Interviewer: How does a small protein hold on to a surface crowded with acidic and amide side chains, with only a modest nonpolar patch among them? That is the problem at this site on an aspartate/glutamate racemase family protein from Cyanophyceae.

The target sequence is: MSSQNNREILGILGGIGPLASAAFLKTIYEYTLGEREQDSPIALLYSDPTFPDRTQVLLAGEEEELLEQLIQSLKRMSSFGVAKIVICCITSHHLFARYPLEIREKLISLIDVTLNRVIQSQKQHLLVCTKGTRRLEIFQKHPLWEKAKDYLVLPQGEDIQNIHDVIYQIKQNVDLEMLVPVFEDLLEKYQVESFVAGCTEIHLFSKYFSGHHTPYSSVDPLIIIAEKLAANQLFSLESVK

The starting minibinder, 79 residues long, is: MSRRGRRRAEREALLRRTAALVRALRRYQREKRARGERGDLEALRKLLRFYFIHFDVTLSARRDGDGFILYIDGKPYRV

Folding the sequences together gives this model.
């Protein structure tokens, strides 16, 4: 990490779910730690698990309380002096356009990061996300969707609910190793060798597969952010939101 | 869909979910045995609870040798 970014703070709004944001913080340092730990980036994780269930609230059309809580937390982090903020929850990106402009200017969109890498990859990925993200069409409504869609395989039928349930098992700290074969069977069903971590809990599968000899890879926005941070490229990203 | 058709569809969904889990756990157990390790019974019980959370069926498991027997809706499955 170059010294030009030593004092810039990355904010992480986490706790939504708490295991995913904890894993993300660890991933950041797994990618950025070098010879001197004192050269590592400064991160502020605000882990607040008290947000209502994002899928439940958003699909019910009862988003106002969730939005107010998100804005208050983001304002608190912004007032601390963070340079950029990652909301460690893809489903909550549904509310992106409703954040105040001064907050949006600091946000790194996980959807942007993901779809740009999907386009660059030029290969097929299974889009793994919550029922909420799928039904709200969070990826499909993004301007990059038209370029990315030919590289994305969408789960069908009961698999939408089955994937949602796996995500919630991860949120409940069910043994990941027991879930891995379930997830591998899904990838085989859709005949892909790659998946998009379209939910931050799927980051735990990304880390598992990167540490094992498997044919599977992922497009995971949390890993991409850690890579950019390690390459001293995160804080130079354009904030054209 | 009739009440009988709905009950049949639910039973078929349970069987598909069960087959998927049993297949996955047998692969997990093969990998554990290859490393000389044993699975965790309490972790398995937690998995069963959440894996079948949308079904109203009885669930239990016990250790059986170097593996487990699952009881899903009263039927045994060795993993």
């Amino acid at each position: 990490m170059s010294s030009q970014n030593n004092r810039e703070i990355l904010g992480i709004l986490g706790g939504i779910g708490p295991l995913a944001s904890a894993a993300f913080l660890k991933t950041i340092y797994e990618y950025t730690l070098g010879e001197r730990e004192q050269d590592s980036p400064i991160a502020l994780l605000y882990s607040d698990p008290t947000f209502p269930d994002r899928t439940q609230v958003l699909l019910a059309g009862e988003e106002e309380e969730l939005l107010e809580q998100l804005i208050q937390s983001l304002k608190r982090m912004s007032s601390f002096g963070v340079a950029k903020i990652v909301i460690c929850c893809i489903t909550s990106h549904h509310l992106f356009a409703r954040y105040p402009l001064e907050i949006r200017e600091k946000l790194i969109s996980l959807i942007d990061v993901t779809l740009n890498r999907v386009i660059q990859s030029q290969k097929q990925h299974l889009l793994v996300c919550t029922k909420g993200t799928r039904r709200l069409e969070i990826f499909q409504k993004h301007p990059l969707w038209e370029k990315a869609k030919d590289y994305l395989v969408l789960p069908q039928g009961e698999d939408i609910q089955n994937i949602h349930d796996v995500i919630y098992q991860i949120k409940q700290n069910v043994d990941l190793e027991m879930l891995v074969p379930v997830f591998e069977d899904l990838l085989e069903k859709y005949q892909v060798e790659s998946f998009v971590a379209g939910c931050t809990e799927i980051h735990l599968f990304s880390k598992y597969f990167s540490g094992h000899h498997t044919p599977y890879s992922s497009v995971d926005p949390l890993i991409i952010i850690a890579e950019k941070l390690a390459a001293n490229q995160l804080f130079s990203l354009e904030s054209v939101k | 869909m009739s009440r009988r058709g709905r009950r049949r569809a639910e039973r078929e969904a349970l069987l598909r979910r069960t087959a998927a889990l049993v297949r996955a756990l047998r692969r997990y157990q093969r990998e554990k045995r290859a490393r000389g390790e044993r699975g965790d019974l309490e972790a398995l019980r937690k998995l069963l609870r959440f894996y079948f959370i949308h079904f109203d069926v009885t669930l239990s498991a016990r250790r059986d040798g170097d593996g487990f027997i699952l009881y899903i809706d009263g039927k045994p499955y060795r993993v």

Designer: It begins with two helices against the site. The first brings basic side chains to the target's acids, and both contribute to covering the target's Val174, Met178, Pro181 and Val182. All structures and outcomes here are computed rather than measured, with each edit's effect inferred from a predicted interface. Every trial is compared with the parent, the best design up to that point.

Interviewer: What happens with A24K and Y28H together, in the binder's first helix?

Designer: The variant underperforms in silico by a wide margin. In the parent, Ala24 rests against the target's Pro181 and Val182, and Tyr28 against Glu177 and Met178. The variant has no reliable placement on the target, so its contacts are unknown. A long, charged lysine may suit that nonpolar spot poorly, and histidine offers less surface than tyrosine, but their effects can't be separated.

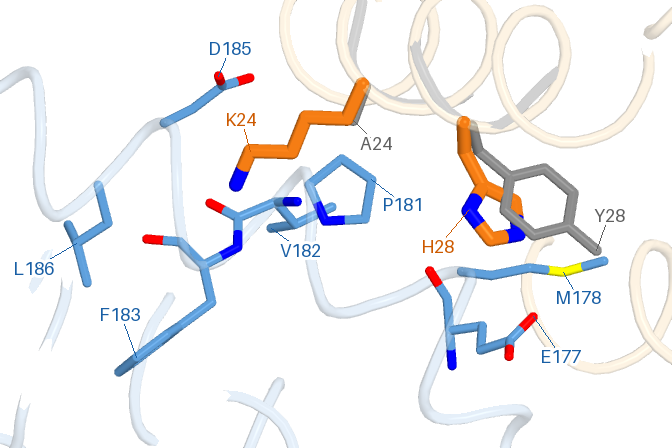
A24K and Y28H laid onto the parent's pose near the target's Glu177, Met178, Pro181 and Val182, with old side chains gray, new ones orange and target residues blue. Throughout, dashed lines are the polar contacts of just the one model drawn; the text counts only contacts that most of the models share.

Interviewer: And A24M alone?

Designer: Predicted binding is far weaker, again without a dependable pose. Methionine is nonpolar, so this can't be put down to charge. Both replacements are much longer than alanine, which suggests that the binder's helix lies too close to the target's Pro181 and Val182 to admit a big side chain.

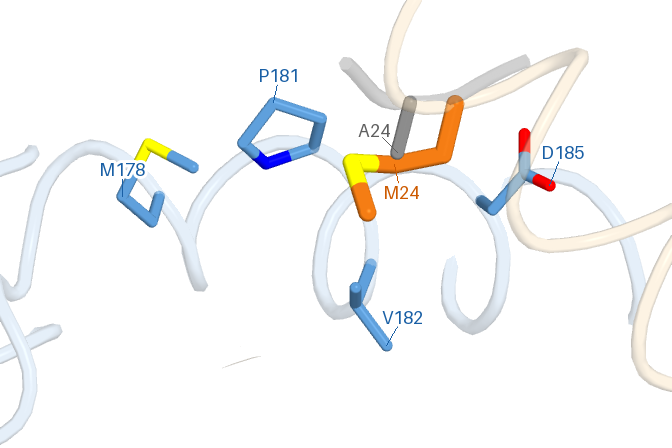
A24M beside the target's Met178, Pro181, Val182 and Asp185.

Interviewer: What does L44R do in the binder's second helix?

Designer: It is predicted to bind much more weakly. Leu44 only grazes the target's Met178, and the arginine variant can't be placed with confidence. So light a contact hardly explains the loss. Perhaps the leucine also helps seat the binder's helices, a job a charged side chain would do poorly.

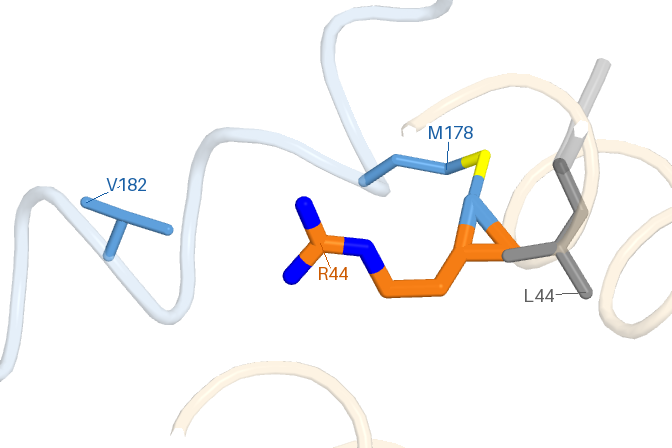
L44R near the target's Met178 and Val182.

Interviewer: How does the pair R35Y and F50L fare?

Designer: It underperforms the parent in silico. The binder's Arg35, in the first helix, forms a salt bridge with the target's Glu177, which neutral tyrosine cannot reproduce. Phe50, in the second, lies against Gln169, Gln172 and Val174. The variant's pose is uncertain, and this trial can't apportion the loss between the edits.

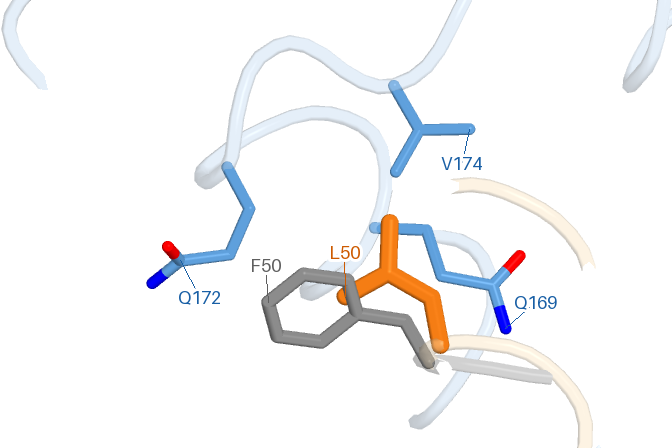
F50L laid onto the parent's pose, with the target's Gln169, Gln172 and Val174.

Interviewer: Back in the first helix, what about R16Y?

Designer: Predicted binding is much weaker. The binder's Arg16 pairs with the target's Glu158 at one end of the site. Tyrosine is large and can hydrogen bond, but it brings no positive charge, and no trustworthy pose emerges.

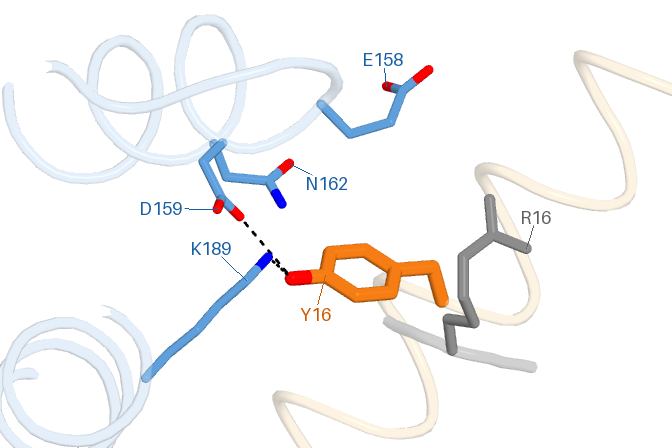
R16Y among the target's Glu158, Asp159, Asn162 and Lys189.

Interviewer: And R16N, with a small polar side chain there?

Designer: That also underperforms badly in silico, with its placement unresolved. Since a large neutral residue and a small one both fall short, I infer that the target's Glu158 calls for arginine's charge, probably along with its reach.

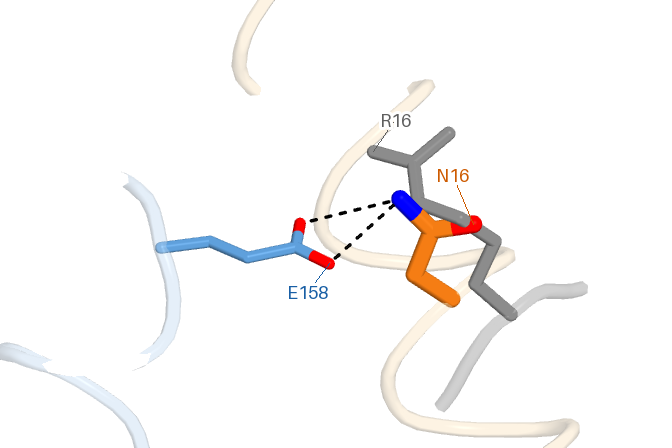
R16N opposite the target's Glu158.

Interviewer: What comes of R27A, further along that helix?

Designer: The design is predicted to bind far more weakly. The binder's Arg27 lies along the target's Pro181, hydrogen bonds to its backbone, and forms salt bridges with Glu184 and Asp185. Arginine suits such a boundary, with a hydrocarbon stem for the ring and a charged tip for the acids. Alanine has neither, which likely explains why no clear pose remains.

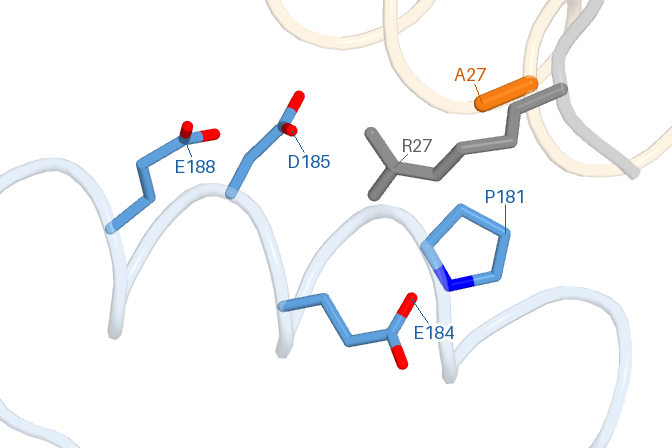
R27A with the target's Pro181, Glu184, Asp185 and Glu188.

Interviewer: What is the result of F50E?

Designer: A large drop in predicted binding, and no settled pose. The binder's Phe50 covers the target's Val174 and parts of Gln169 and Gln172, while its backbone hydrogen bonds to Gln169. Glutamate trades that nonpolar cover for a negative charge, plausibly unwelcome near an already acidic surface.

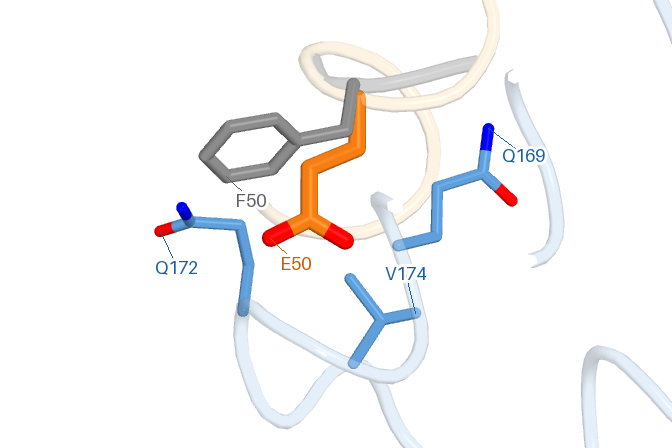
F50E laid onto the parent's pose beside the target's Gln169, Gln172 and Val174.

Interviewer: How about L47F in the second helix, with Y71F in the second strand?

Designer: This variant outperforms the parent in silico by a large margin, and both edits carry forward. The binder's Leu47 touches the target's Val174 and Met178. Phe47 keeps those and reaches Leu179 as well, although the binder's Tyr51 loses touch with Val182. Position 71 has no consistent target contact with either residue. Fuller coverage of the nonpolar patch is an attractive explanation, but the edits come together, so neither can claim the gain.

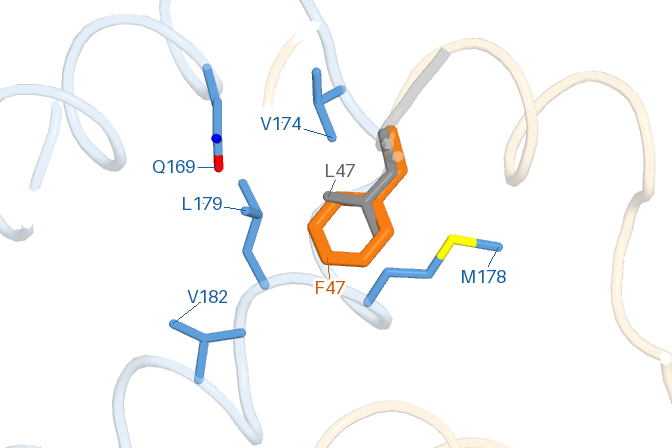
L47F with the target's Gln169, Val174, Met178, Leu179 and Val182.

Interviewer: On that new parent, what does F47V do?

Designer: Predicted binding becomes far weaker. Val47 still meets the target's Val174 and Met178 but no longer Leu179. The binder's Tyr51 regains Val182, while Phe50 loses Val174 and Arg27 loses a salt bridge that this parent makes with Glu188. A short, branched side chain seems to underfill the patch and let the interface shift.

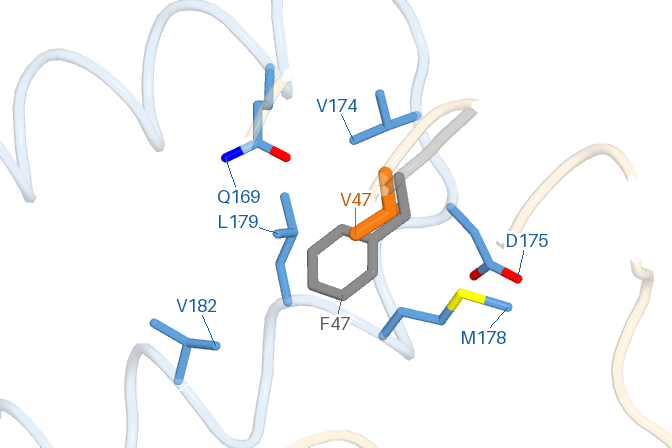
F47V near the target's Val174, Met178, Leu179 and Val182.

Interviewer: And L44F, one helical turn away?

Designer: It heavily underperforms in silico. Leu44 rests against the target's Met178 in this parent, and so does Phe44, so the ring finds no new partner. Again the binder's Tyr51 regains Val182 and Arg27 loses Glu188. With arginine also faring poorly here, the position may have room for little more than leucine.

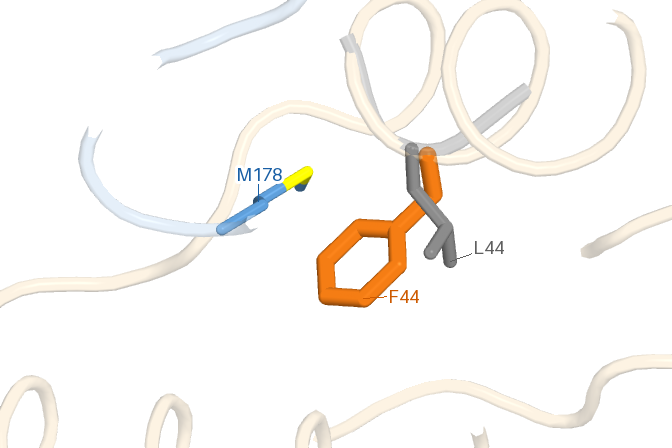
L44F against the target's Met178.

Interviewer: What about R17A in the first helix?

Designer: That variant is predicted to bind much more weakly. The binder's Arg17 hydrogen bonds to the target's Asn162, whereas Ala17 makes no lasting contact. The long hydrogen-bond donor appears important, and its charge may also help near the target's Asp165.

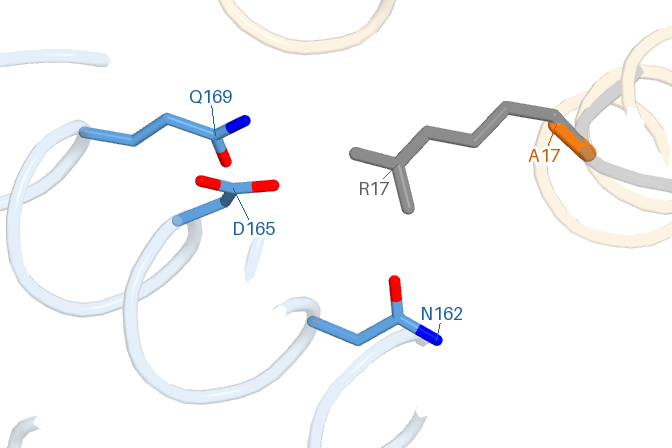
R17A with the target's Asn162, Asp165 and Gln169.

Interviewer: What does F50A give?

Designer: Weaker predicted binding. Ala50 keeps the backbone hydrogen bond to the target's Gln169 and still touches that residue, but gives up Gln172 and Val174. A methyl group probably covers too little of this surface.

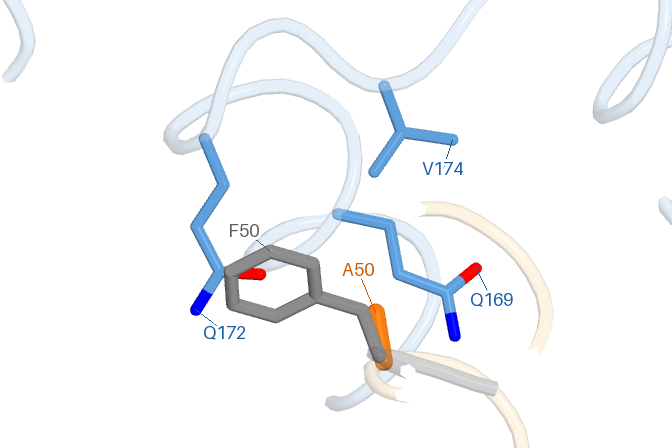
F50A beside the target's Gln169, Gln172 and Val174.

Interviewer: K46R keeps a positive charge in the second helix. How does it compare?

Designer: It underperforms sharply in silico. The binder's Lys46 hydrogen bonds to the backbone of the target's Gln172 and Asn173 and lies against Val174. Arg46 retains only the Gln172 bond. Lysine's compact tip and slender chain apparently fit this turn of the target better than arginine's broad, flat head.

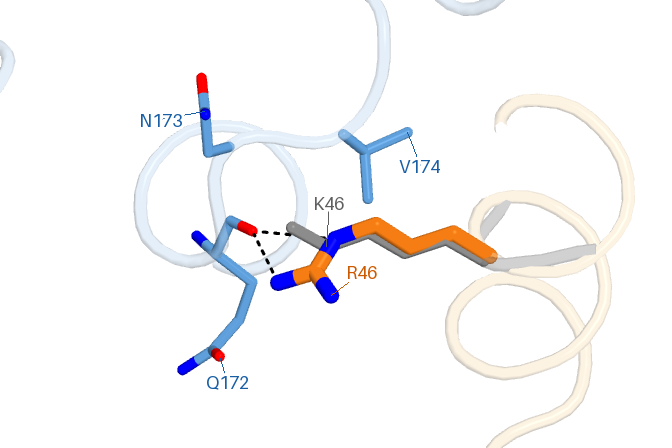
K46R at the target's Gln172, Asn173 and Val174.

Interviewer: And F50L by itself, on the current parent?

Designer: Predicted binding is stronger, so this becomes the parent. Leu50 stays against the target's Gln169 and Gln172, but loses Val174 and the backbone hydrogen bond. Those losses don't explain a gain. Given the alanine and glutamate results, a medium-sized nonpolar residue may simply fit best. This also casts suspicion on R35Y in the earlier pair, though that trial had a different parent.

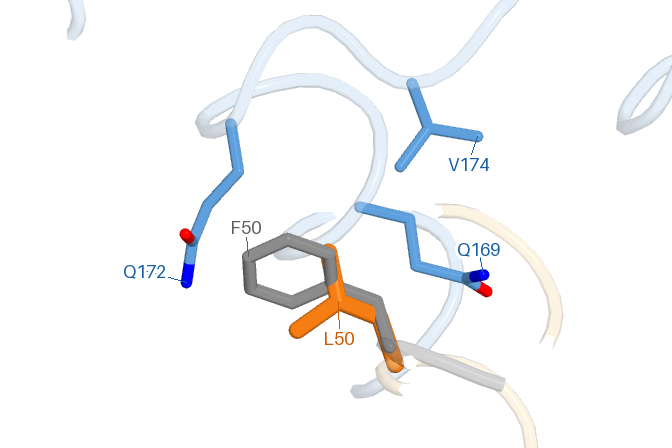
F50L with the target's Gln169, Gln172 and Val174.

Interviewer: What about K75E, a charge reversal in the binder's third strand?

Designer: Predicted binding is essentially unchanged, and the edit isn't kept. Neither residue has a regular contact with the target. Elsewhere the binder's Leu50 takes over a backbone hydrogen bond to Gln169 from Phe47, Phe47 comes away from that glutamine, and Lys46 leaves Val174, with no evident net effect. Charge this far from the site seems to matter little.

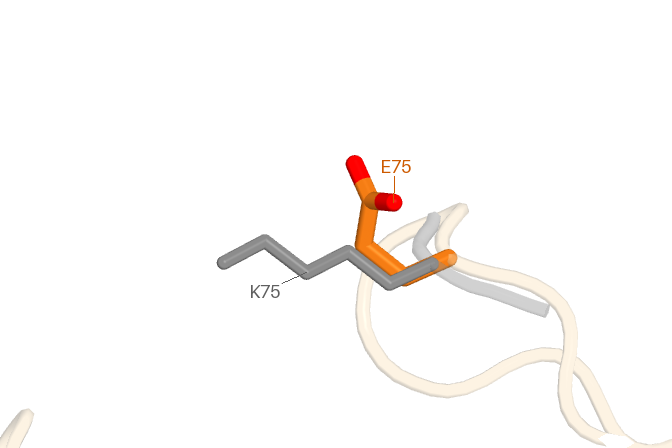
K75E, with no target residue close enough to be drawn.

Interviewer: And E31R, the opposite reversal, in the first helix?

Designer: It outperforms the parent in silico and is carried forward. The binder's Glu31 has no steady partner on the target, while Arg31 forms a salt bridge with Glu184. Replacing an acid with a base beside that glutamate plausibly removes repulsion and adds attraction. The backbone bond to Gln169 again passes from Phe47 to Leu50, and Phe47 stops touching that glutamine. Since K75E produces the same shift without benefit, the charge is the likelier cause.

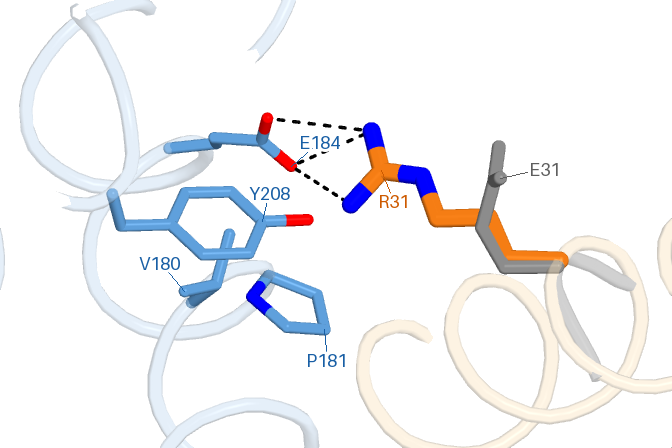
E31R near the target's Val180, Pro181, Glu184 and Tyr208.

Interviewer: What happens with D40L, in the loop between the binder's helices?

Designer: It is predicted to bind far more weakly, with no convincing pose. Asp40 merely brushes the target's Met178, so the contacts don't account for this. Aspartate just ahead of a helix often caps it, and leucine could remove that support, but this is conjecture.

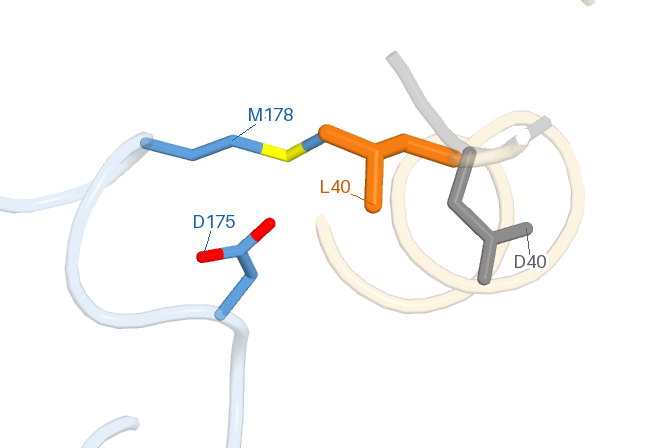
D40L laid onto the parent's pose near the target's Asp175 and Met178.

Interviewer: Which design comes out best overall?

Designer: The one carrying L47F, Y71F, F50L and E31R. It has a confidently modelled interface, and its predicted binding is far stronger than the starting design's.

Its sequence is: MSRRGRRRAEREALLRRTAALVRALRRYQRRKRARGERGDLEALRKFLRLYFIHFDVTLSARRDGDGFILFIDGKPYRV

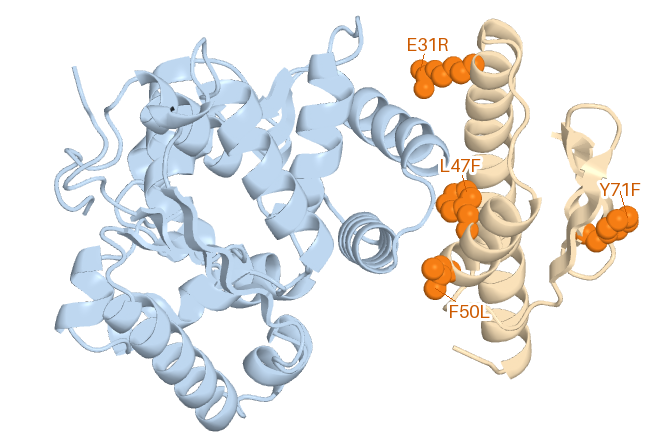
The whole final complex, with the target pale blue, the binder pale orange and the side chains that differ from the start as orange spheres.

Interviewer: So what does this target want from a binder?

Designer: The predictions favor a closely fitted nonpolar center bordered by long, basic side chains. In the center, they favor the binder's Phe47 over the target's Val174, Met178 and Leu179, a small Ala24 against Pro181 and Val182, and leucines at 44 and 50, the latter against Gln169 and Gln172.

Around it, they favor Arg16 for the target's Glu158, Arg17 for Asn162, Arg27 for Glu184, Asp185 and Glu188, and Arg31 for Glu184, with lysine at 46 for the Gln172 backbone. The binder's Tyr28, Lys32 and Arg35 also gather around Glu177, and His54 hydrogen bonds to Gln161 and Asp165, though no trial isolates their contributions.

They disfavor bulk at binder positions 24 and 44, valine at 47, alanine or glutamate at 50, arginine at 46, leucine in place of Asp40, and neutral replacements for the arginines at 16, 17 and 27. Positive charge is favored where it can reach a suitable partner, and each nonpolar side chain needs to be sized to its own spot.